# Mutating a minibinder against a staphylococcal exotoxin protein

The target is an exotoxin beta-grasp domain-containing protein from Staphylococcus.

Target sequence: MKLSTIAKTSLALGILTTGVMTTHAQSVDATGFNSDGVYLTPKSTQELINYYKKSSFDHHNLSGHRIDNKVEFLDETIHQPIDVRLTGSDKDRFKNDSDLTNVDVFVVREDSSRQVNNQSIGGITKPNSQEYTDYVKKVPFSIERNKNGLKTTQDLQQYQIKKEEVSLKELDFKLRKELIDKHGLYSYGNNAGKIVIKMKDRDLANDYYTFDLSKKLEEERMGDVVDTKYIDRIDVEYK

Starting binder sequence: QEEEDDDFDFDLDDEALELFKLFLKVNAGDDPEQLFRFFSGGNSPFTIEYGGERLHMYVEPDDDELDFYFYFEDLDDEEE

A model of the two together, with the target as the first chain:
Amino acid sequence: MKLSTIAKTSLALGILTTGVMTTHAQSVDATGFNSDGVYLTPKSTQELINYYKKSSFDHHNLSGHRIDNKVEFLDETIHQPIDVRLTGSDKDRFKNDSDLTNVDVFVVREDSSRQVNNQSIGGITKPNSQEYTDYVKKVPFSIERNKNGLKTTQDLQQYQIKKEEVSLKELDFKLRKELIDKHGLYSYGNNAGKIVIKMKDRDLANDYYTFDLSKKLEEERMGDVVDTKYIDRIDVEYK
Amino acid sequence: QEEEDDDFDFDLDDEALELFKLFLKVNAGDDPEQLFRFFSGGNSPFTIEYGGERLHMYVEPDDDELDFYFYFEDLDDEEE
């Protein structure tokens, strides 16, 4: 690699805000969110923000009972039973009319209701087979942005995965929450794109998983699970 | 030392400087606090490509300042 270095230049943040930011606020409004000097988030994007910023709950080593496509979990440490709807491949992982023991459940409240069980979808996984100090695996994590002919690739700090088996629900939810909180998702016109979870070993049809950032994860996929040891990297693209 | 404040110049040509300004606007918007927050998350390297030009940039936050380091990749390292 041959890098031709431009002499280092240090810019005080005040210089950037005083002259450049004011001028560019009027001329580089190609994303469409700065109408008339007011930054308005589209309603559909606000609904995604509202969902992905909800509280989530990591429950470990629960027992529950399946009847048809619903598993009810009771836990002495929670006030409210948890109902998990099975909507996809998770219907095949547990016998109907059977007890589930020693499972982990990632919960996001899907319904807005008082006096009902906490309603969630998918997120049932095996617990870890051993204790880990910090994480099970760290994987490369990057964002590519393509806007107005500008292509930017940003390499982020590696993403830590804390479970040996993780649901697509948990992976999608936690990644989007981090992207919203720290990396500008659903701000400044970053309202679409994808997250791609690239798998290491080529086997069957599951070499990667894609999450469409313009919409909520499909309910039928929320119960799908991934073995973390095969996750190679996570690539995000904003459009 | 302080003469460099009056000589606020970059070793970047006008197109590269406009590319950097566009990068800031596209990724951080009009809000100076958002700009600072965008870069305060760590020393994430950036590769910025526009119109066949490639600019490598990384940022070192230091209190209330951001130090920007710019490097052109030598795209003329042809195989002979």

Every structure and binding effect described here is computed rather than measured.

## F70L

Binder Phe70, in strand 3, only grazes target Ile6 and Thr9. How does predicted binding shift, if at all, with F70L?

It hardly shifts. The aromatic ring may contribute little, although this candidate cannot be placed reliably on the target. The starting binder remains the working design.

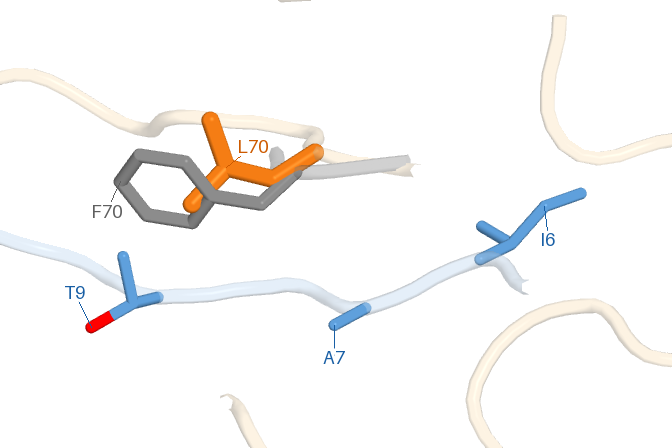
F70L near target Ile6, Ala7 and Thr9, with the old side chain gray, the new one orange and target residues blue. Here and below, any dashes link polar atoms that lie close in one sampled model; the text follows the consensus of the predictions, so the two can differ.

## G29Y, I48Y and D74A

The binder's loop residue Gly29 brushes target Met21 and Tyr188, Ile48 in strand 1 rests on target Leu150, and Asp74 in strand 3 pairs backbones with target Lys2. Are these mutations likely to make the binder stickier?

No, it is predicted to be less sticky, and they are dropped. No dependable pose emerges. Either tyrosine could crowd the interface, but the effects cannot be separated.

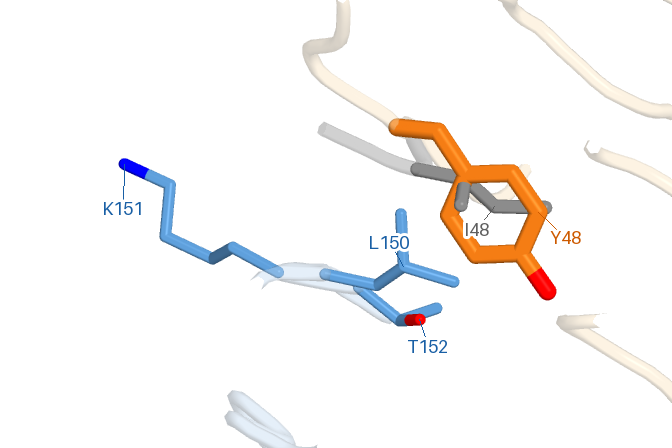
I48Y beside target Leu150, Lys151 and Thr152.

## D31F, Y50T and H56M

Binder Asp31, in a loop, skims target Met21 and Tyr188. Binder Tyr50 in strand 1 lies against target Gly149 and Leu150, while binder His56 has no lasting contact. Should this combination be avoided?

Yes, predicted binding drops, so the working design stands. The new contacts are uncertain, leaving the cause open.

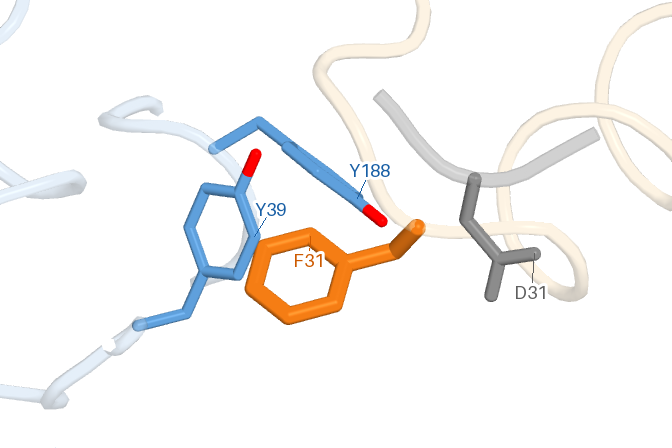
D31F, laid onto the earlier pose, near target Tyr39 and Tyr188.

## F36E

Binder Phe36, in helix 3, sits against target Leu13. Is the F36E candidate worth synthesizing for tighter binding?

Yes, it is predicted to bind better and becomes the working design. Glu36 still meets target Leu13, now joined by binder Leu66, and binder Phe72 gains a hydrogen bond to target Ser4. Binder Phe20 and Ile48 lose their packing. The site may be partly exposed, suiting a side chain whose carbon stem touches leucine while its charged tip reaches water.

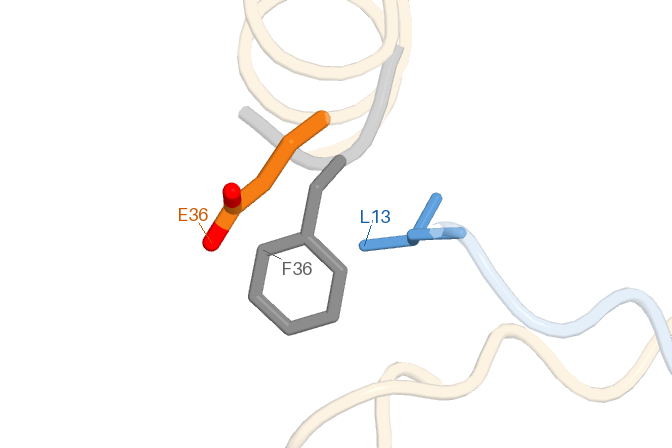
F36E beside target Leu13.

## K21Q, K25H and D30Y

Binder Lys21 and Lys25, in helix 2, lightly touch target Met21 and Val28 respectively, and the binder's loop residue Asp30 grazes target Leu16 and Gly37. What would you expect from mutating all three?

Expect much weaker binding, with no trustworthy pose, so the candidate is set aside. Such faint original contacts do not explain so large a loss.

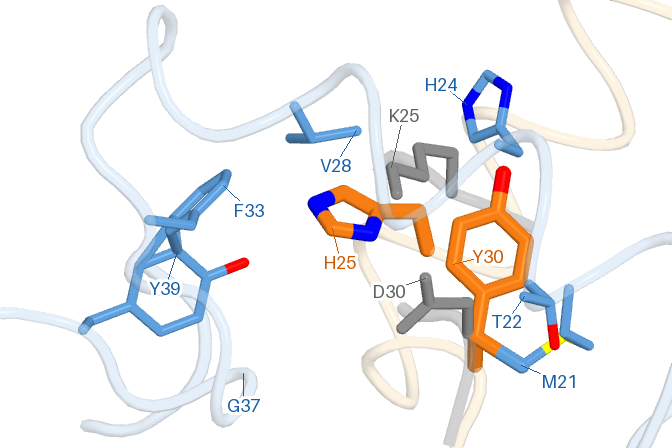
K25H and D30Y near target Met21, Val28, Gly37 and their neighbors.

## F23Y, L35A and D74L

Binder Phe23 in helix 2 contacts target Thr152, binder Leu35 in helix 3 contacts target Leu16, and binder Asp74 now only skims target Lys2 and Ser4. Which way, if any, does modelled binding move with these mutations?

It moves sharply downward, and none is kept. The complex is too uncertain to read. Burying a hydroxyl at position 23 or shrinking Leu35 might disrupt hydrophobic packing, but neither is tested alone.

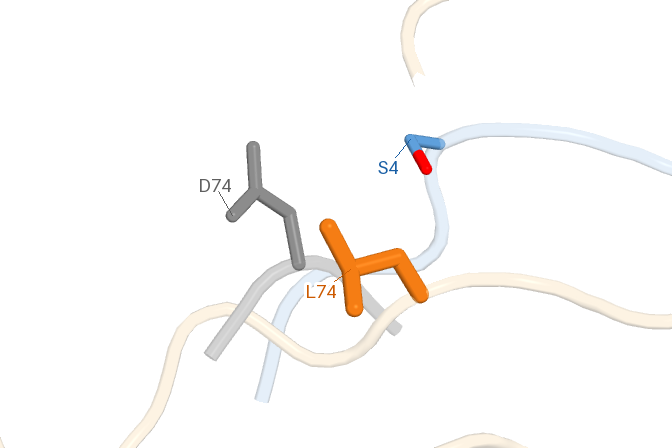
D74L, laid onto the earlier pose, near target Ser4.

## E4R, Q34R and N43P

Binder Gln34, in helix 3, lies against target Tyr188 and makes a backbone hydrogen bond to it. Binder Glu4 in helix 1 and Asn43 in a loop have no steady partners. Is this candidate likely to be stickier?

Yes, it is predicted to be, and it becomes the working design. Arg34 keeps the packing without the hydrogen bond, while Arg4 and Pro43 stay off the target. Binder Ile48 regains target Leu150, but binder Leu35 and Ser44 lose packing. The contacts offer no clear explanation; proline may stiffen the loop, or the arginines may temper the binder's negative charge.

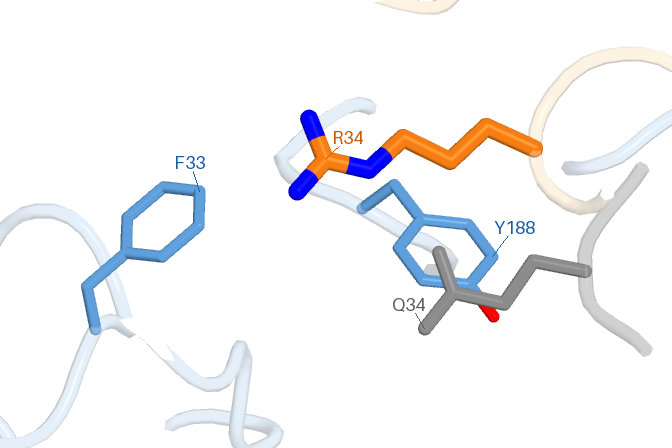
Q34R beside target Phe33 and Tyr188.

## D64Y, L66F and F68V

Binder Asp64, Leu66 and Phe68, running from a loop into strand 3, pair backbones with target Leu13, Leu11 and Thr9 respectively. Leu66 also leans on target Leu13, and Phe68 on target Thr9 and Leu11. Should these mutations be avoided?

Yes, computed binding falls, and they are discarded. Phe66 and Val68 preserve their backbone bonds, but Tyr64 loses its own, and the smaller Val68 no longer packs against target Thr9. Either loss could loosen the paired strands.

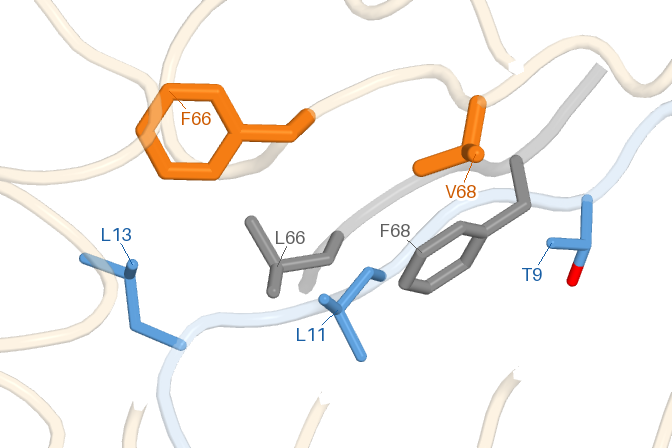
F68V and L66F beside target Thr9, Leu11 and Leu13.

## G42E, P45L and Y50R

The binder's loop residue Gly42 has no regular contact. In binder strand 1, Pro45 packs and pairs backbones with target Asp155, and Tyr50 covers target Gly149 and Leu150. Is this candidate worth making if the goal is tighter binding?

Yes, predicted binding improves, and all three mutations carry forward. In a shifted pose, Glu42 reaches target Gln157, Leu45 keeps the backbone bond, and Arg50 still touches target Leu150. Binder Leu24 and Pro32 gain packing on target Val20 and Thr17. These additions may outweigh lost packing at binder Phe46 and Phe70 and the approach of binder Arg34 to the like-charged target Lys147.

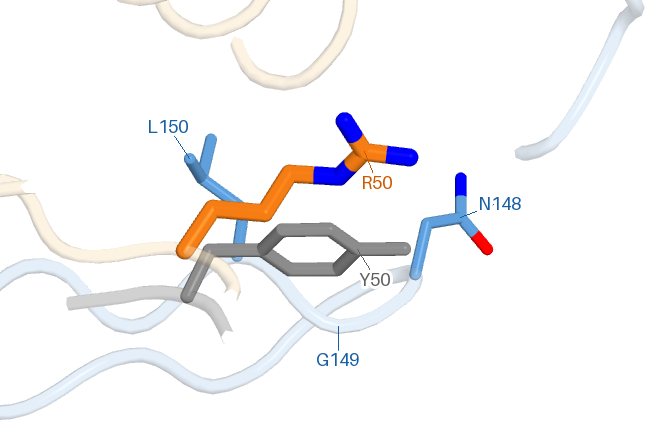
Y50R beside target Asn148, Gly149 and Leu150.

## A28F, F46D and F70L

Binder Ala28 in helix 2 sits against target Val20, and binder Phe46 in strand 1 against target Gln154. Binder Phe70 now packs and pairs backbones with target Ala7. What would you expect from this trio?

Expect far weaker binding; the working design stays. No reliable pose is found. Since F70L alone is about neutral in the starting binder, suspicion falls on crowding by Phe28 or on replacing the Phe46 ring with a short, charged side chain that suits strands poorly.

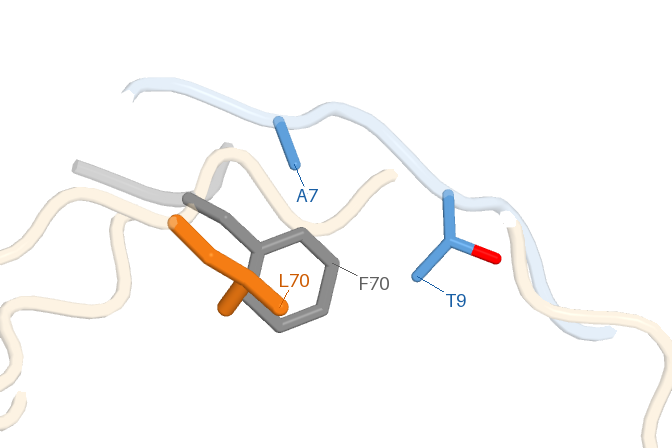
F70L beside target Ala7 and Thr9.

## N27E, R37M and Y71E

Binder Asn27 in helix 2 grazes target Arg145, binder Arg37 in helix 3 hydrogen-bonds to target Tyr188, and binder Tyr71 in strand 3 rests on target Leu3 and Ile6. How does predicted binding shift, if at all, with these mutations?

It shifts upward, making this the working design. Glu27 forms a salt bridge with target Lys147, Met37 meets target His183, and Glu71 hydrogen-bonds to target Ser4. Binder Leu12, Phe23 and Phe39 gain packing as Leu35, Asp67 and Phe72 lose some. The new polar pairings plausibly help, though no single mutation can claim the gain.

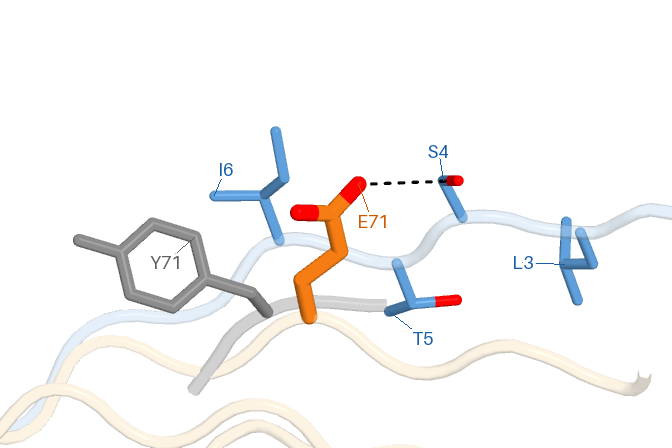
Y71E beside target Leu3, Ser4, Thr5 and Ile6.

## E33M, D64I and E71Y

Binder Glu33 in helix 3 has no stable contact, binder Asp64 brushes target Ala12, and binder Glu71 bonds to target Ser4. Are these mutations likely to make the binder stickier?

No, it is modelled as less sticky, and they are not kept. Met33 remains unengaged and Ile64 gains a backbone bond with target Leu13, but Tyr71 only skims target Thr5 and Ile6. Losing the Ser4 bond may matter, as may lost packing by binder Leu24, Phe39 and Glu65.

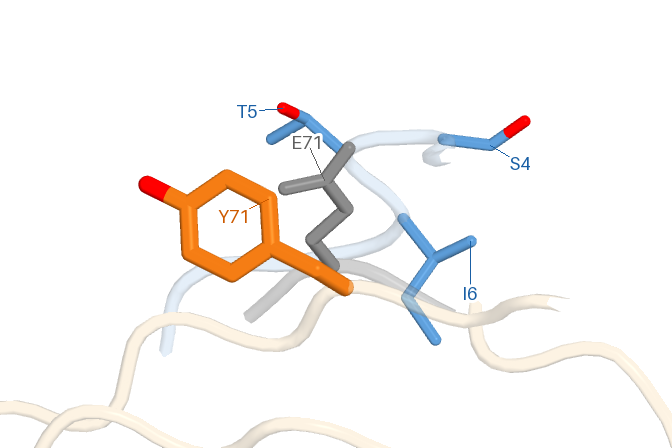
E71Y beside target Ser4, Thr5 and Ile6.

## E36R, L45F and E65K

Binder Glu36 touches target Leu13, binder Leu45 pairs backbones with target Asp155, and binder Glu65 in strand 3 touches target Leu11. Should this set be avoided?

Not necessarily; it is predicted to be neutral, though it is not adopted. All three contacts persist, probably because they use backbone atoms or side-chain stems. This suggests that position 36 does not specifically need a negative charge.

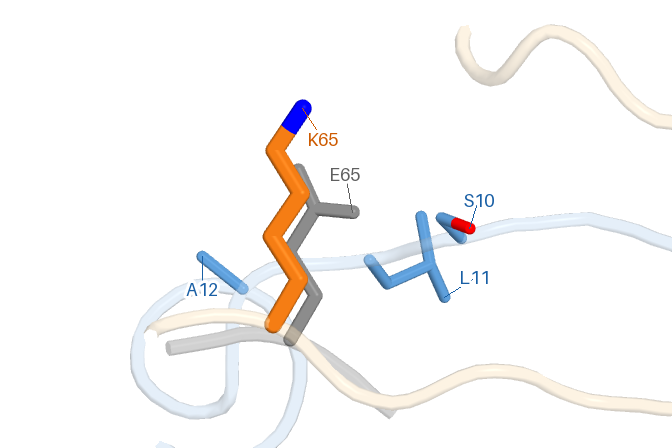
E65K beside target Ser10, Leu11 and Ala12.

## L22E

Binder Leu22, in helix 2, leans on target Leu150. Is L22E worth synthesizing for tighter binding?

Probably not; computed binding looks unchanged, and Leu22 stays. Glu22 also reaches target Leu150, perhaps at an edge where its charge can remain in water.

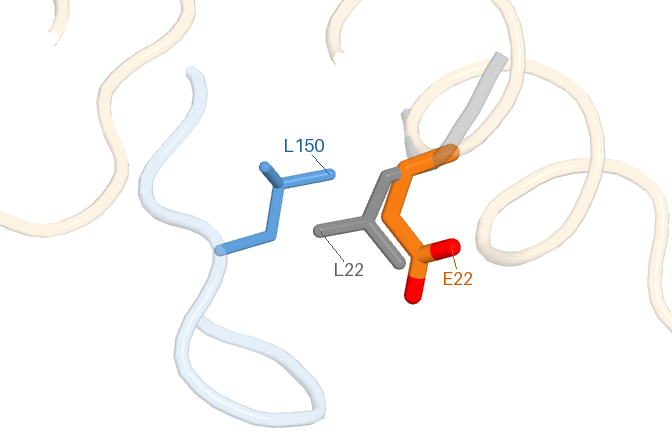
L22E beside target Leu150.

## F39L, E53Q and D77E

Binder Phe39 in helix 3 spans target Leu13 and Leu16, while binder Glu53 in strand 2 has no steady partner. Asp77, in the binder's tail, touches target Met1 and hydrogen-bonds to its backbone. What would you expect from these mutations?

Expect weaker binding, so the working design holds. The pose shifts: Leu39 loses contact, Gln53 gains none, and Glu77 merely grazes target Lys2. Binder Glu27 loses its salt bridge, and binder Phe23 leaves target Leu150. Even conservative changes in reach may thus unsettle contacts elsewhere.

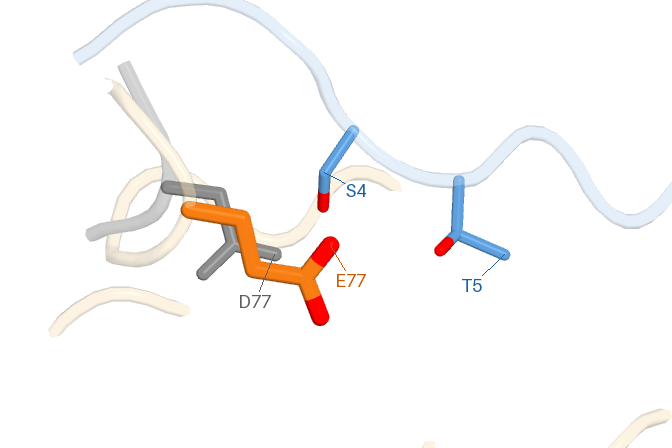
D77E near target Ser4 and Thr5, with the old binder laid onto the new pose.

## E2L

Binder Glu2, in helix 1, makes no lasting contact with the target. Does predicted binding shift with E2L?

It stays about level, and the mutation is left behind. Leu2 finds no partner either, which probably explains the indifference.

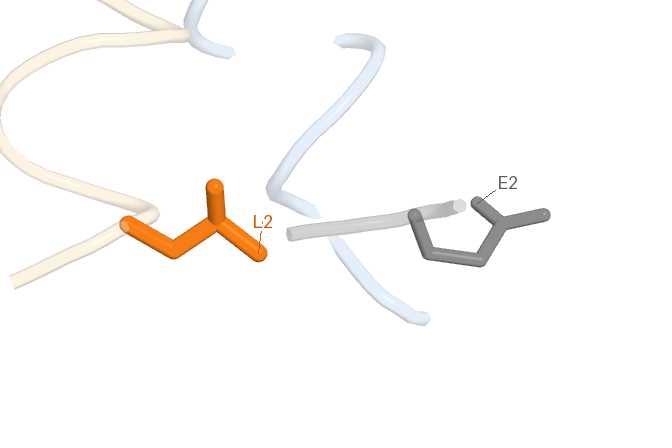
E2L, with the old binder laid onto the new pose and no target residue near enough to draw.

## L24S, E42N and D77H

Binder Leu24 in helix 2 contacts target Leu16, binder Glu42 contacts target Gln157, and binder Asp77 holds target Met1. Is this candidate likely to be stickier?

No, predicted binding is about the same, and the working design stays. In a shifted pose, Ser24 disengages, Asn42 hydrogen-bonds to target Gln157, and His77 meets target Leu3. Binder Phe8, Phe23 and Phe39 lose some packing, while binder Asp64 gains a backbone bond with target Leu13. Gains and losses may cancel.

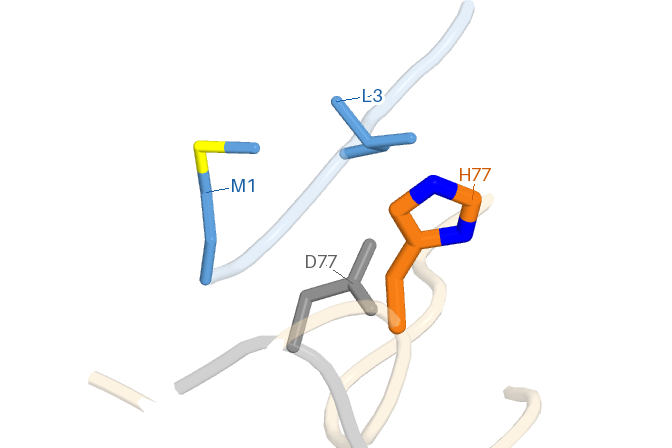
D77H near target Met1 and Leu3, with the old binder laid onto the new pose.

## H56Y, D74N and E78L

Binder Asp74 lightly touches target Met1 and Lys2, whereas binder His56 in strand 2 and Glu78 in the tail have no regular contacts. Should these mutations be avoided?

Not necessarily; their computed effect is neutral, and they are not carried forward. None of the new side chains engages the target steadily, and contacts gained by binder Lys25 and Glu49 apparently add little.

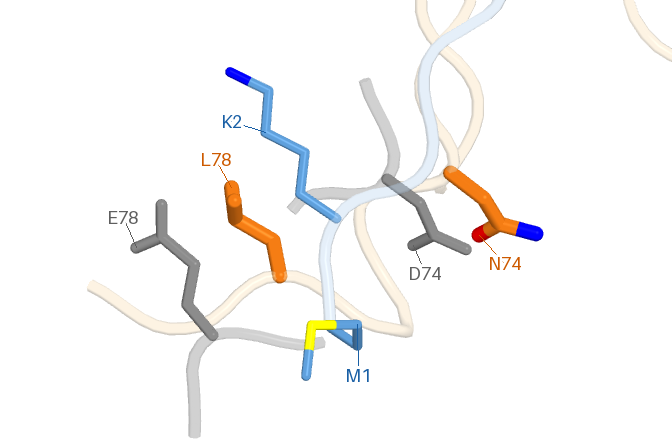
D74N and E78L near target Met1 and Lys2.

## What this target wants from a binder

The best design carries E4R, N27E, Q34R, F36E, R37M, G42E, N43P, P45L, Y50R and Y71E. It is predicted to bind far better than the start, with a confidently modelled interface.

Final sequence: QEERDDDFDFDLDDEALELFKLFLKVEAGDDPERLEMFFSGEPSLFTIERGGERLHMYVEPDDDELDFYFEFEDLDDEEE

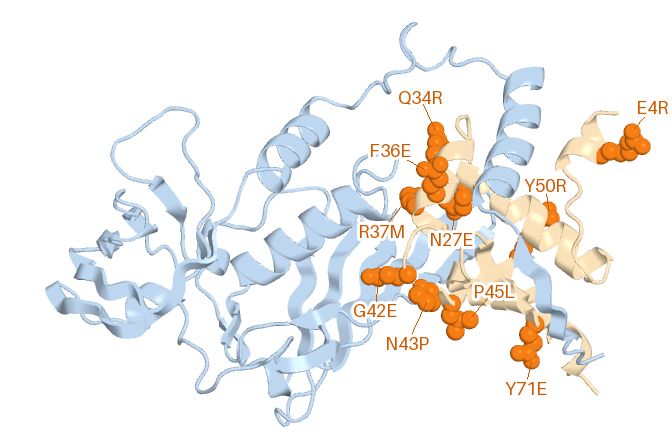
The final complex, with the target pale blue, the binder pale orange and side chains that differ from the start as orange spheres.

The predictions favor backbone pairing along two target segments: binder positions 45, 47 and 49 with target Asp155, Thr153 and Lys151, and binder positions 66, 68, 70 and 72 with target Leu11, Thr9, Ala7 and Thr5. They also favor hydrophobic cover for the target's leucines. Binder Phe23, Val26 and Ile48 surround target Leu150, while binder Phe8, Phe39, Leu66 and Phe68 cover target Leu11, Leu13 and Leu16.

Around these patches, the favored binder has glutamate at 27 for target Lys147, a hydrogen-bonding glutamate at 71 for target Ser4, and methionine at 37 against target His183, although these arrive together. The only isolated gain is glutamate replacing phenylalanine at binder position 36, where arginine also seems acceptable. Binder positions 22, 45 and 65 appear tolerant.

The predictions disfavor combinations that shrink binder Leu35, Phe39, Phe46 or Phe68, put tyrosine at 23 or 48, add aromatic bulk at 28 through 31, or replace Asp64 with a large hydrophobic residue. Each of these warnings comes from grouped mutations, so the responsible position remains uncertain.